Client: The target is a YggL family protein from Achromobacter: MPKPKMRTPSFNVPAGKRLDRLTRRQRKKLHVGEFQQFVFEVRALLKEDSSDETLLDSLIDMIESRKLYFGGMVGQSKIDGLVSSAIGSPSDEDRQAVLDWLHKRPEVTEAKAGAFVDAWYGWD

The starting binder is this nanobody: EVQLVESGGGLVQAGGSLRLSCAASGSFLSINLMGWYRQAPGKQRVVVASILPNGRARYSNSVKGRFTISRDNAKNTVYLQMNSLKPEDTAVYYCWLRLTLESKYWGQGTQVTVSS

Modelled complex:
């Protein structure tokens, strides 16, 4: 079960109202409460002489096989991006699977996965 | 690097429609959250709509039911279909995107003017 980073969303929550005072329909429309969606950051360092194209294709295949999406930058011996889910939020198991996959790659010298961040309101 | 090119703005009568487009290019694999801000004269920039790669969208209350955000992931392009336009929708509309937690990009903006 994912352990979300619990940040109170600030966007479009009416002034003076608490999340528990919103209807289920309102919470769904605002993507708050039980309808929060999360992403997690992935960072990896690659060996300098690695072929980025083959690794990228394989990473995308692995991520999409779990009904996830990857968005970000790859190049200069780095991977840095965000993983989101097609259906809701990534799970702890999803995050561990991505991290484990990266650690098995001979091109990868270091890999880290970040905490879950709110996909809608976790941005400045 | 990342560049955003907005198009589709202009002058329109109240009740009319416009479709905004924003194409992203640069050194990236794919894009996570995309969306539109707007800034009316003398006001702060506010979120209009945003959309995840899976197509799920969020709208501000002032535009819900009138505006539709969509994206074409293969073209790295986000769209805003604006219907039933009102004078209070007059603003500069900025597209934006995120690649990472720390990387947020937005364009130069496109003017939308809705006359009475």
């Amino acid at each position: 079960m994912p352990k979300p980073k619990m940040r109170t969303p600030s966007f479009n929550v009416p002034a003076g109202k608490r999340l528990d005072r919103l209807t289920r329909r309102q919470r769904k429309k605002l993507h708050v409460g039980e309808f929060q969606q999360f992403v997690f950051e992935v960072r990896a360092l690659l060996k300098e002489d690695s072929s980025d194209e083959t690794l990228l294709d394989s990473l995308i295949d692995m991520i999409e096989s779990r009904k996830l999406y990857f968005g970000g930058m790859v190049g200069q011996s780095k991977i840095d991006g965000l993983v989101s889910s097609a259906i809701g939020s990534p799970s702890d198991e999803d995050r561990q699977a991505v991290l484990d996959w990266l650690h098995k790659r001979p091109e990868v010298t270091e890999a880290k996965a970040g905490a879950f961040v709110d996909a809608w309101y976790g941005w400045d | 690097e990342v560049q955003l090119v907005e198009s589709g703005g202009g002058l329109v009568q109240a009740g009319g429609s416009l479709r905004l487009s924003c194409a992203a290019s640069g050194s990236f694999l794919s894009i996570n959250l995309m969306g539109w801000y707007r800034q009316a004269p003398g006001k702060q920039r506010v979120v209009v709509a945003s959309i995840l790669p899976n197509g799920r969208a969020r709208y501000s209350n002032s535009v819900k039911g009138r505006f539709t955000i969509s994206r074409d992931n293969a073209k790295n392009t986000v769209y805003l279909q604006m219907n039933s336009l009102k004078p209070e929708d007059t603003a500069v509309y900025y597209c934006w995107l995120r690649l990472t937690l720390e990387s947020k990009y937005w364009g130069q903006g496109t003017q939308v003017t809705v006359s009475s």

Consultant: Every structure and effect on binding discussed here is predicted by computation, not measured.

Client: Numbering each chain sequentially, what does Arg56 to Asn do in the binder's CDR2?

Consultant: Arg56 has no reliable contacts, since the starting design cannot be placed with confidence. The modelled interface improves, and this mutant becomes the template, the best design so far, on which further replacements are made. Asn56 hydrogen-bonds to target Gln37 and rests against Trp120, suggesting that a short, neutral amide suits this spot.

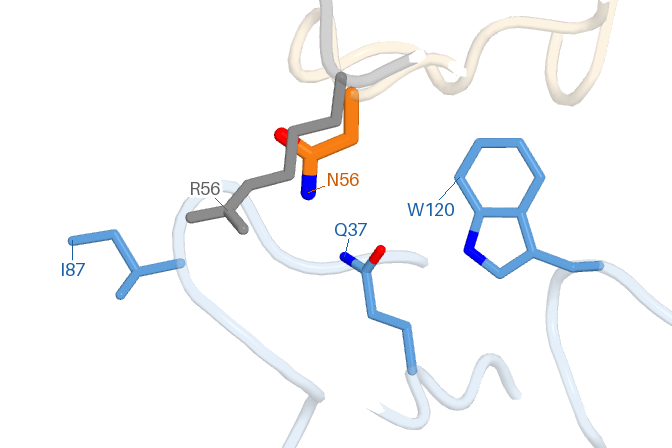
Arg56 to Asn, with the old side chain gray, the new one orange, and target Gln37, Ile87 and Trp120 blue. The close-ups each come from a single predicted structure, whose polar contacts are dashed; some don't hold up in repeat predictions, and the text doesn't count them.

Client: What about Leu99 to Met in CDR3?

Consultant: Leu99 lies against target Gly72 and Met73. The mutant scores level with the template, which stays. Methionine reaches the same partners, so either hydrophobic side chain appears adequate.

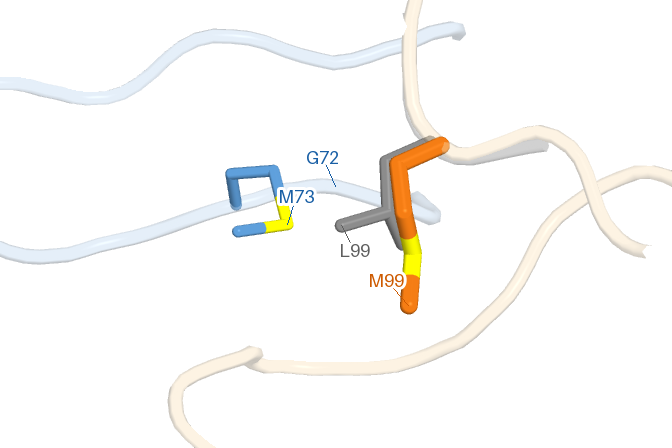
Leu99 to Met beside target Gly72 and Met73.

Client: And Asn56 to Phe with Leu99 to Trp?

Consultant: Asn56 touches target Gln37 and Trp120, and Leu99 touches Gly72 and Met73. The calculation strongly disfavors the pair, so both are dropped. No dependable binding arrangement emerges. Phenylalanine cannot make the amide's hydrogen bond and tryptophan may be too bulky, but their effects cannot be separated.

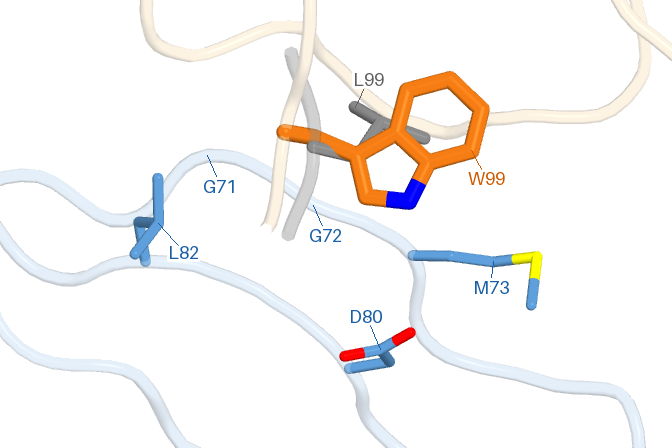
Leu99 to Trp near target Gly72, Met73, Asp80 and Leu82.

Client: How does Thr100 to His fare in CDR3?

Consultant: Thr100 sits against target Asp80. This mutant scores below the template and is set aside. Its placement is too uncertain to read contacts from, though the ring may fit less easily than compact threonine.

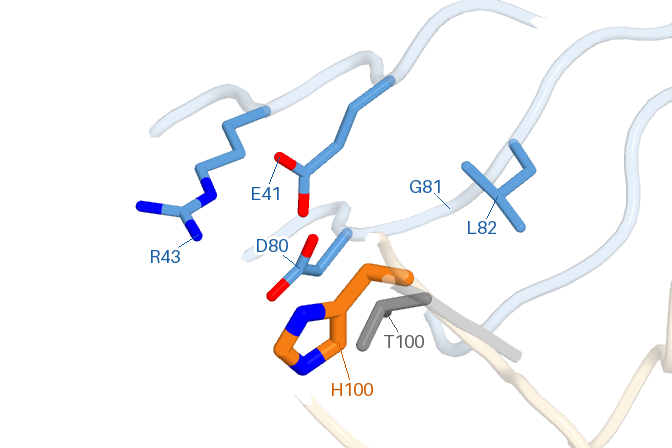
Thr100 to His near target Glu41, Arg43 and Asp80.

Client: What happens with Asn54 to Gly, Ala57 to Thr and Ser103 to Thr?

Consultant: In CDR2, Asn54 contacts target Tyr69 and Ala86 and hydrogen-bonds to the backbone of Ser85 and Ala86, while Ala57's backbone bonds to target His31. Ser103, in CDR3, has no consistent partner. The modelled interface improves, and all three replacements enter the template. Gly54 only grazes Tyr69 and Ala86, Thr57 keeps the backbone bond, and Thr103 brushes target Met73. Glycine might ease the loop's turn, but the contacts do not explain the gain or single out its source.

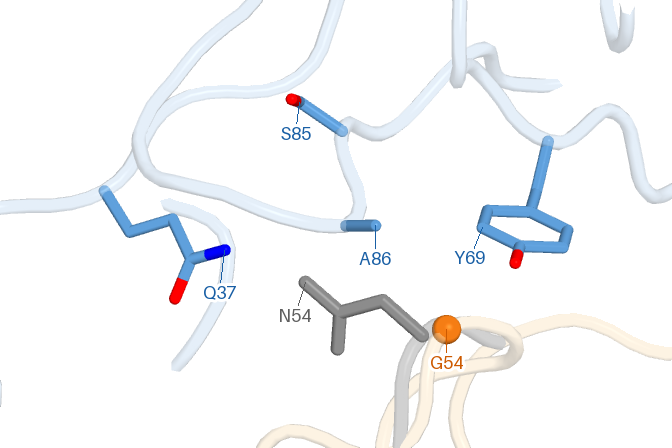
Asn54 to Gly near target Tyr69, Ser85 and Ala86.

Client: And Thr100 to Lys?

Consultant: Thr100 now touches target Met73 as well as Asp80. The modelled interface deteriorates, so threonine stays. Lysine forms a salt bridge with Asp80 but leaves Met73, and binder Leu52 loses target Ala119. Together with the histidine result, this suggests that compact fit matters more here than charge pairing.

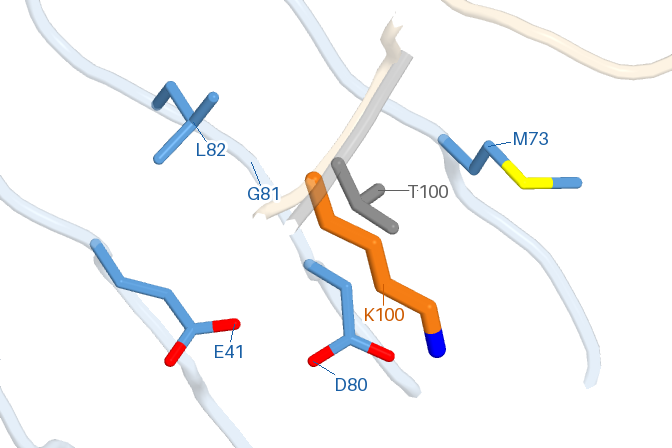
Thr100 to Lys near target Glu41, Met73 and Asp80.

Client: What does Gly54 to Ile do?

Consultant: Gly54 makes only faint contact with target Tyr69 and Ala86. The mutant scores far below the template and is discarded. Isoleucine actually lies more fully against both, although binder Leu52 parts from target Ala119. A branched side chain may distort the loop.

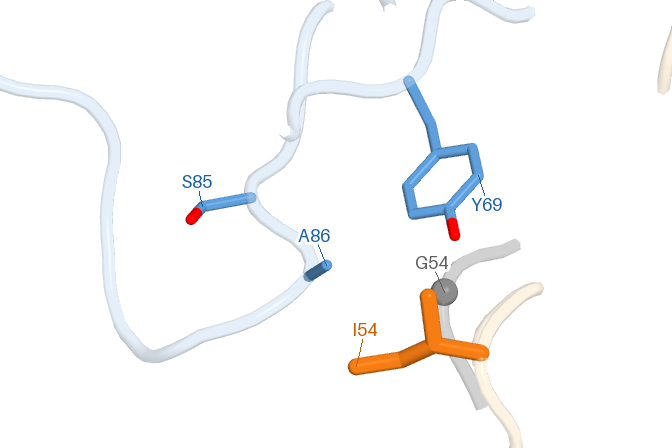
Gly54 to Ile beside target Tyr69, Ser85 and Ala86.

Client: How about Arg58 to Ile in CDR2?

Consultant: Arg58 rests on target Trp120 and Tyr121. The calculation favors this replacement, and it joins the template. Ile58 keeps both rings and adds target Phe11, Leu30 and His31. In the binder's framework, Tyr37 gains target Pro9, and Val47 gains Pro9 and Ser10. Isoleucine probably fills this largely hydrophobic patch without the cost of burying a charge.

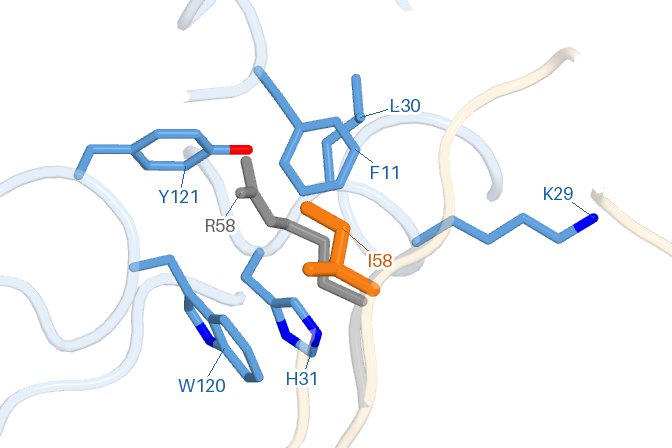
Arg58 to Ile among target Phe11, Leu30, His31, Trp120 and Tyr121.

Client: And Glu102 to Gly in CDR3?

Consultant: Glu102 just brushes target Arg43. The modelled interface deteriorates sharply, so glutamate remains. Gly102 has no stable partner, while binder Lys104 gains packing against target Thr8. These contacts do not account for so large a loss; extra loop flexibility or lost charge attraction might.

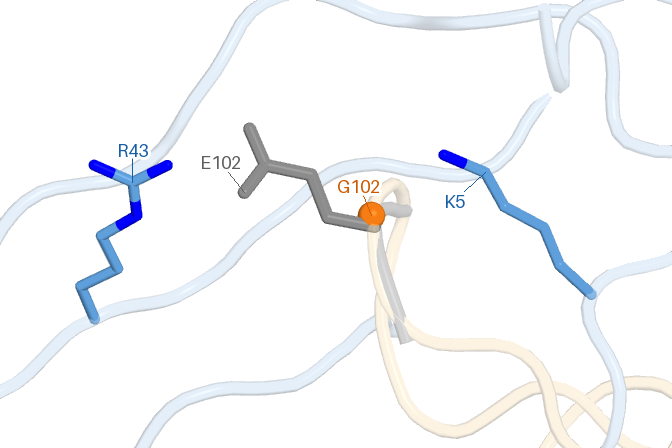
Glu102 to Gly near target Lys5 and Arg43.

Client: What comes of Ile58 to Gln?

Consultant: Ile58 contacts target Phe11, Leu30, His31, Trp120 and Tyr121. Glutamine is disfavored and not adopted. It hydrogen-bonds to Tyr121 and the Leu30 backbone but gives up packing with Phe11 and Leu30. Binder Val47 also loses target Pro9 and Ser10, and binder Trp96 loses target Thr8. Polar bonds seem a poor exchange for hydrophobic fit here.

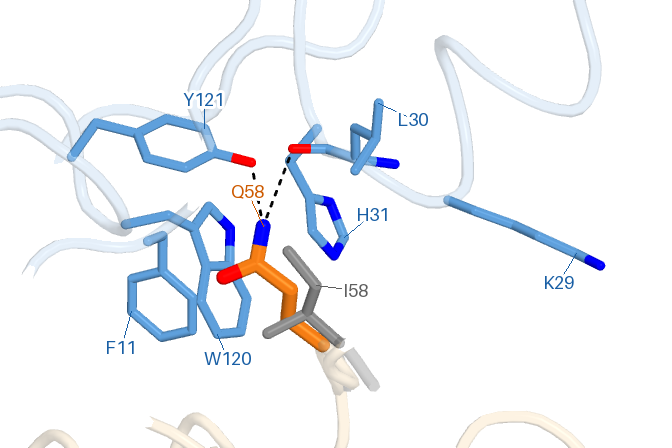
Ile58 to Gln among target Phe11, Leu30, His31 and Tyr121.

Client: What about Gly54 to Leu with Lys104 to Tyr?

Consultant: Gly54 skims target Tyr69 and Ala86, and Lys104, in CDR3, hydrogen-bonds to target Thr8. The mutant scores below the template, which is unchanged. Leu54 presses against Tyr69 and Ala86, and binder Ser30 gains a hydrogen bond to Tyr69. Tyr104 lies along target Met6, Arg7 and Thr8, bonding to the backbone of the first two. The earlier isoleucine result casts suspicion on Leu54, although this pair cannot settle the matter.

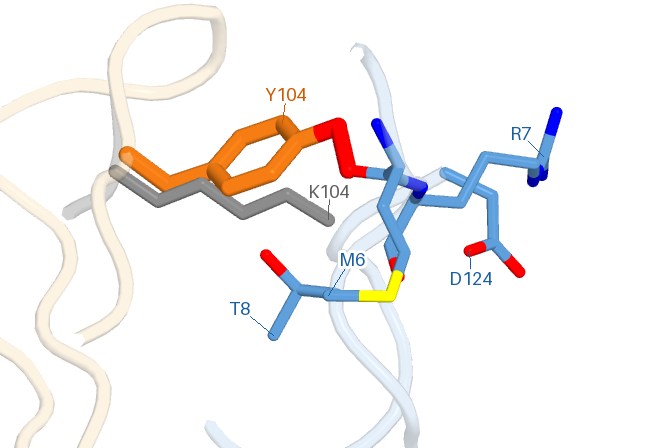
Lys104 to Tyr beside target Met6, Arg7 and Thr8.

Client: And Leu52 to Trp, Ile58 to Val and Arg98 to Phe together?

Consultant: Leu52, in CDR2, touches target Ala119 and Trp120, and Ile58 fills the patch around target Phe11. Arg98, in CDR3, hydrogen-bonds to target Thr8 and leans on Trp123. The modelled interface deteriorates, and none is kept. Trp52 spreads onto target Val39, Leu82, Ser84 and Trp123, but Val58 loses target Leu30 and Tyr121, and Phe98 lacks the Thr8 bond. Binder Asn56 trades its bond to target Gln37 for one to the Ser85 backbone. The broader contact may not repay these losses, though no single cause is isolated.

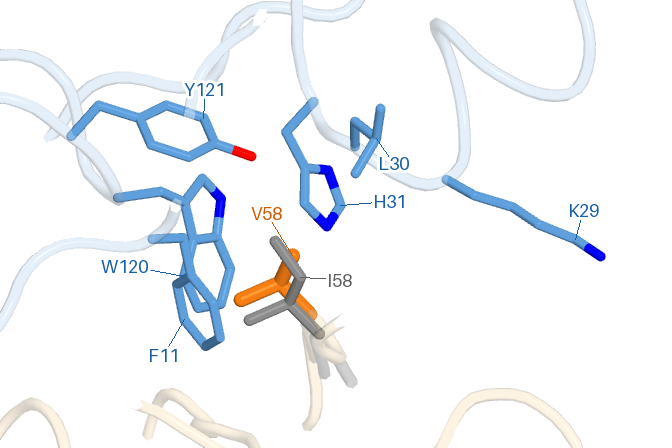
Ile58 to Val among target Phe11, Leu30, Trp120 and Tyr121.

Client: How does Pro53 to Leu with Lys104 to Tyr fare?

Consultant: Pro53, in CDR2, sits on target Tyr69, and Lys104 bonds to target Thr8. This mutant scores above the template and takes its place. Leu53 stays on Tyr69 and Tyr104 covers target Met6 and Thr8, although binder Ser30, Leu33 and Leu52 each lose a contact. A freer loop or the added aromatic surface could be responsible; neither replacement appears alone.

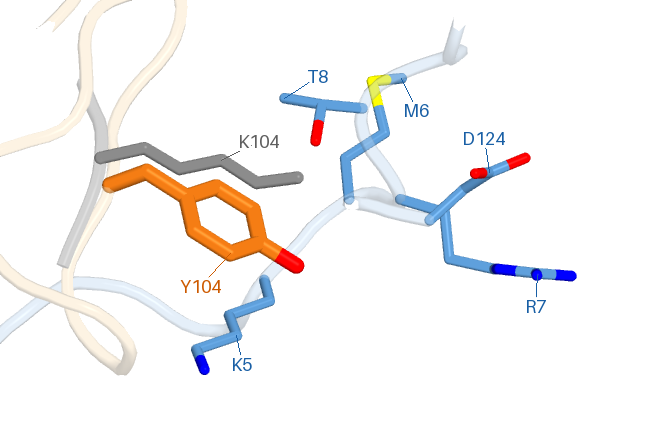
Lys104 to Tyr near target Lys5, Met6, Arg7 and Thr8.

Client: What of Asn32 to Pro, Leu53 to Ser and Ile58 to Lys?

Consultant: Asn32, in CDR1, touches target Gly71 and Leu82 and hydrogen-bonds to the Gly71 backbone. Leu53 meets target Tyr69, and Ile58 occupies its hydrophobic patch. The calculation shows no clear preference, so the template stands. Pro32 adds target Gly72, Ser53 only grazes target Tyr69 and Ser84, and Lys58 bonds to target Tyr121 but loses Leu30. Gains and losses may cancel.

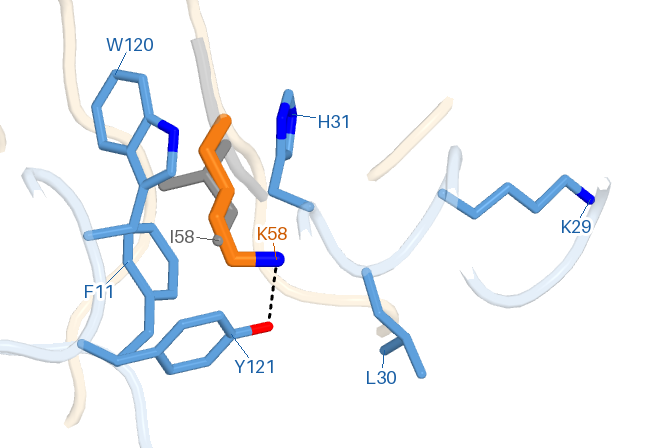
Ile58 to Lys among target Phe11, Leu30, Trp120 and Tyr121.

Client: And Asn32 to Pro alone?

Consultant: Asn32 again starts against target Gly71 and Leu82. The modelled interface improves, and proline enters the template. It forfeits the hydrogen bond but adds target Gly72, while binder Leu33 and Leu52 regain target Trp123 and Ala119, respectively. Binder Glu102 loses a salt bridge to target Arg43. Proline may hold CDR1 in a fitting shape, a benefit its two companions probably offset in the previous mutant.

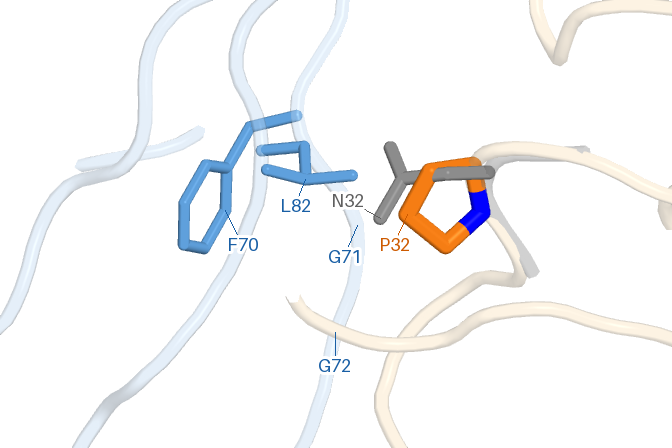
Asn32 to Pro beside target Gly71, Gly72 and Leu82.

Client: What happens with Tyr59 to Ile, Leu99 to Gln and Leu101 to Lys?

Consultant: Tyr59, in CDR2, lightly touches target Phe11. In CDR3, Leu99 covers target Gly72 and Met73, and Leu101 contacts target Glu41, Leu82 and Trp123, bonding to Glu41 through its own backbone. The mutant is strongly disfavored and dropped. It cannot be placed reliably. Making two hydrophobic contact residues polar is a plausible cause, but any of the replacements could contribute.

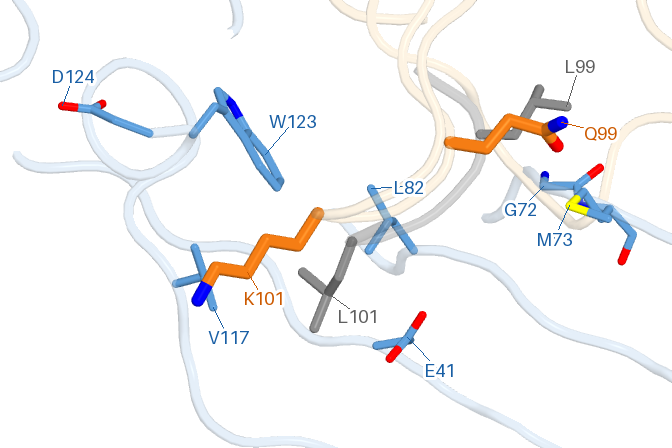
Leu101 to Lys and Leu99 to Gln, laid onto the template's pose, near target Glu41, Met73, Leu82 and Trp123.

Client: And Leu101 to Pro?

Consultant: Leu101 lies against target Glu41, Leu82 and Trp123. The modelled interface is essentially unchanged, and leucine stays. Proline keeps those partners but loses the backbone hydrogen bond, and binder Glu102 approaches the like charges of target Glu41 and Asp80. The preserved packing appears sufficient.

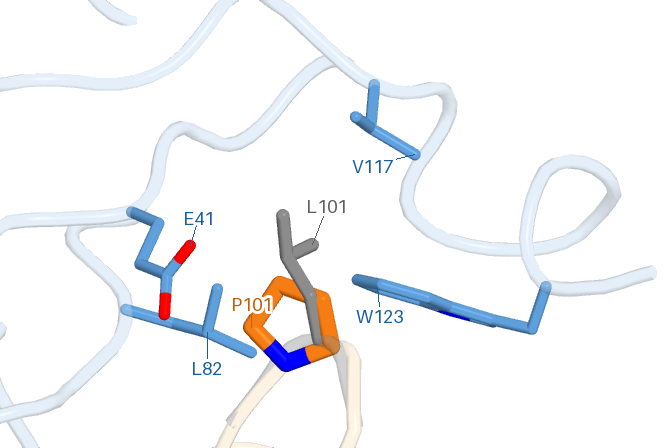
Leu101 to Pro beside target Glu41, Leu82 and Trp123.

Client: Which design is best overall?

Consultant: The template carrying Pro32, Leu53, Gly54, Asn56, Thr57, Ile58, Thr103 and Tyr104 scores far above the start and has a confidently predicted interface. Its sequence is: EVQLVESGGGLVQAGGSLRLSCAASGSFLSIPLMGWYRQAPGKQRVVVASILLGGNTIYSNSVKGRFTISRDNAKNTVYLQMNSLKPEDTAVYYCWLRLTLETYYWGQGTQVTVSS

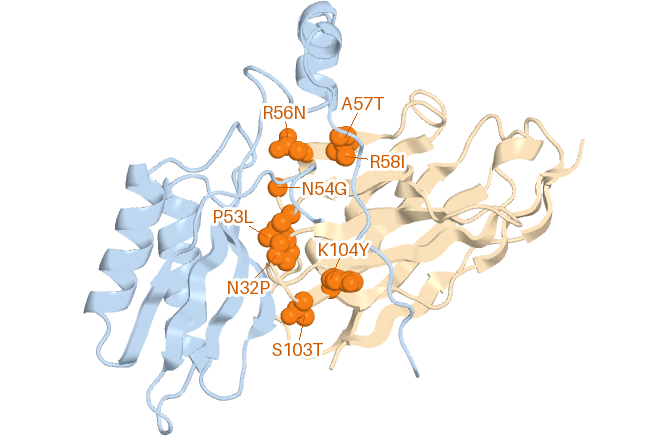
The whole final complex, with the target pale blue, the binder pale orange and side chains that differ from the start as orange spheres.

Client: So what does this target want from a binder?

Consultant: The predictions favor moderately sized hydrophobic side chains, supported by a few hydrogen bonds. In CDR2, that means Ile58 among target Phe11, Leu30, His31, Trp120 and Tyr121, with Asn56 bonding to target Gln37. In CDR1, Pro32 fits against target Gly71, Gly72 and Leu82, while binder Leu29 and Ser30 bond backbone to backbone with Gly72. In CDR3, they favor leucine or methionine at 99, compact threonine at 100, and leucine or proline at 101, together covering target Met73, Asp80, Leu82 and Trp123. Binder Tyr104 and the framework meet the target's N-terminal stretch.

They argue against large aliphatic residues in place of binder Gly54, glutamine at 58, histidine or lysine at 100, and glycine at 102. Bulky or polar replacements at 99, and lysine at 101, are suspect only from combined mutants. An added salt bridge or hydrogen bond does not ensure better predicted binding when existing packing is lost with it.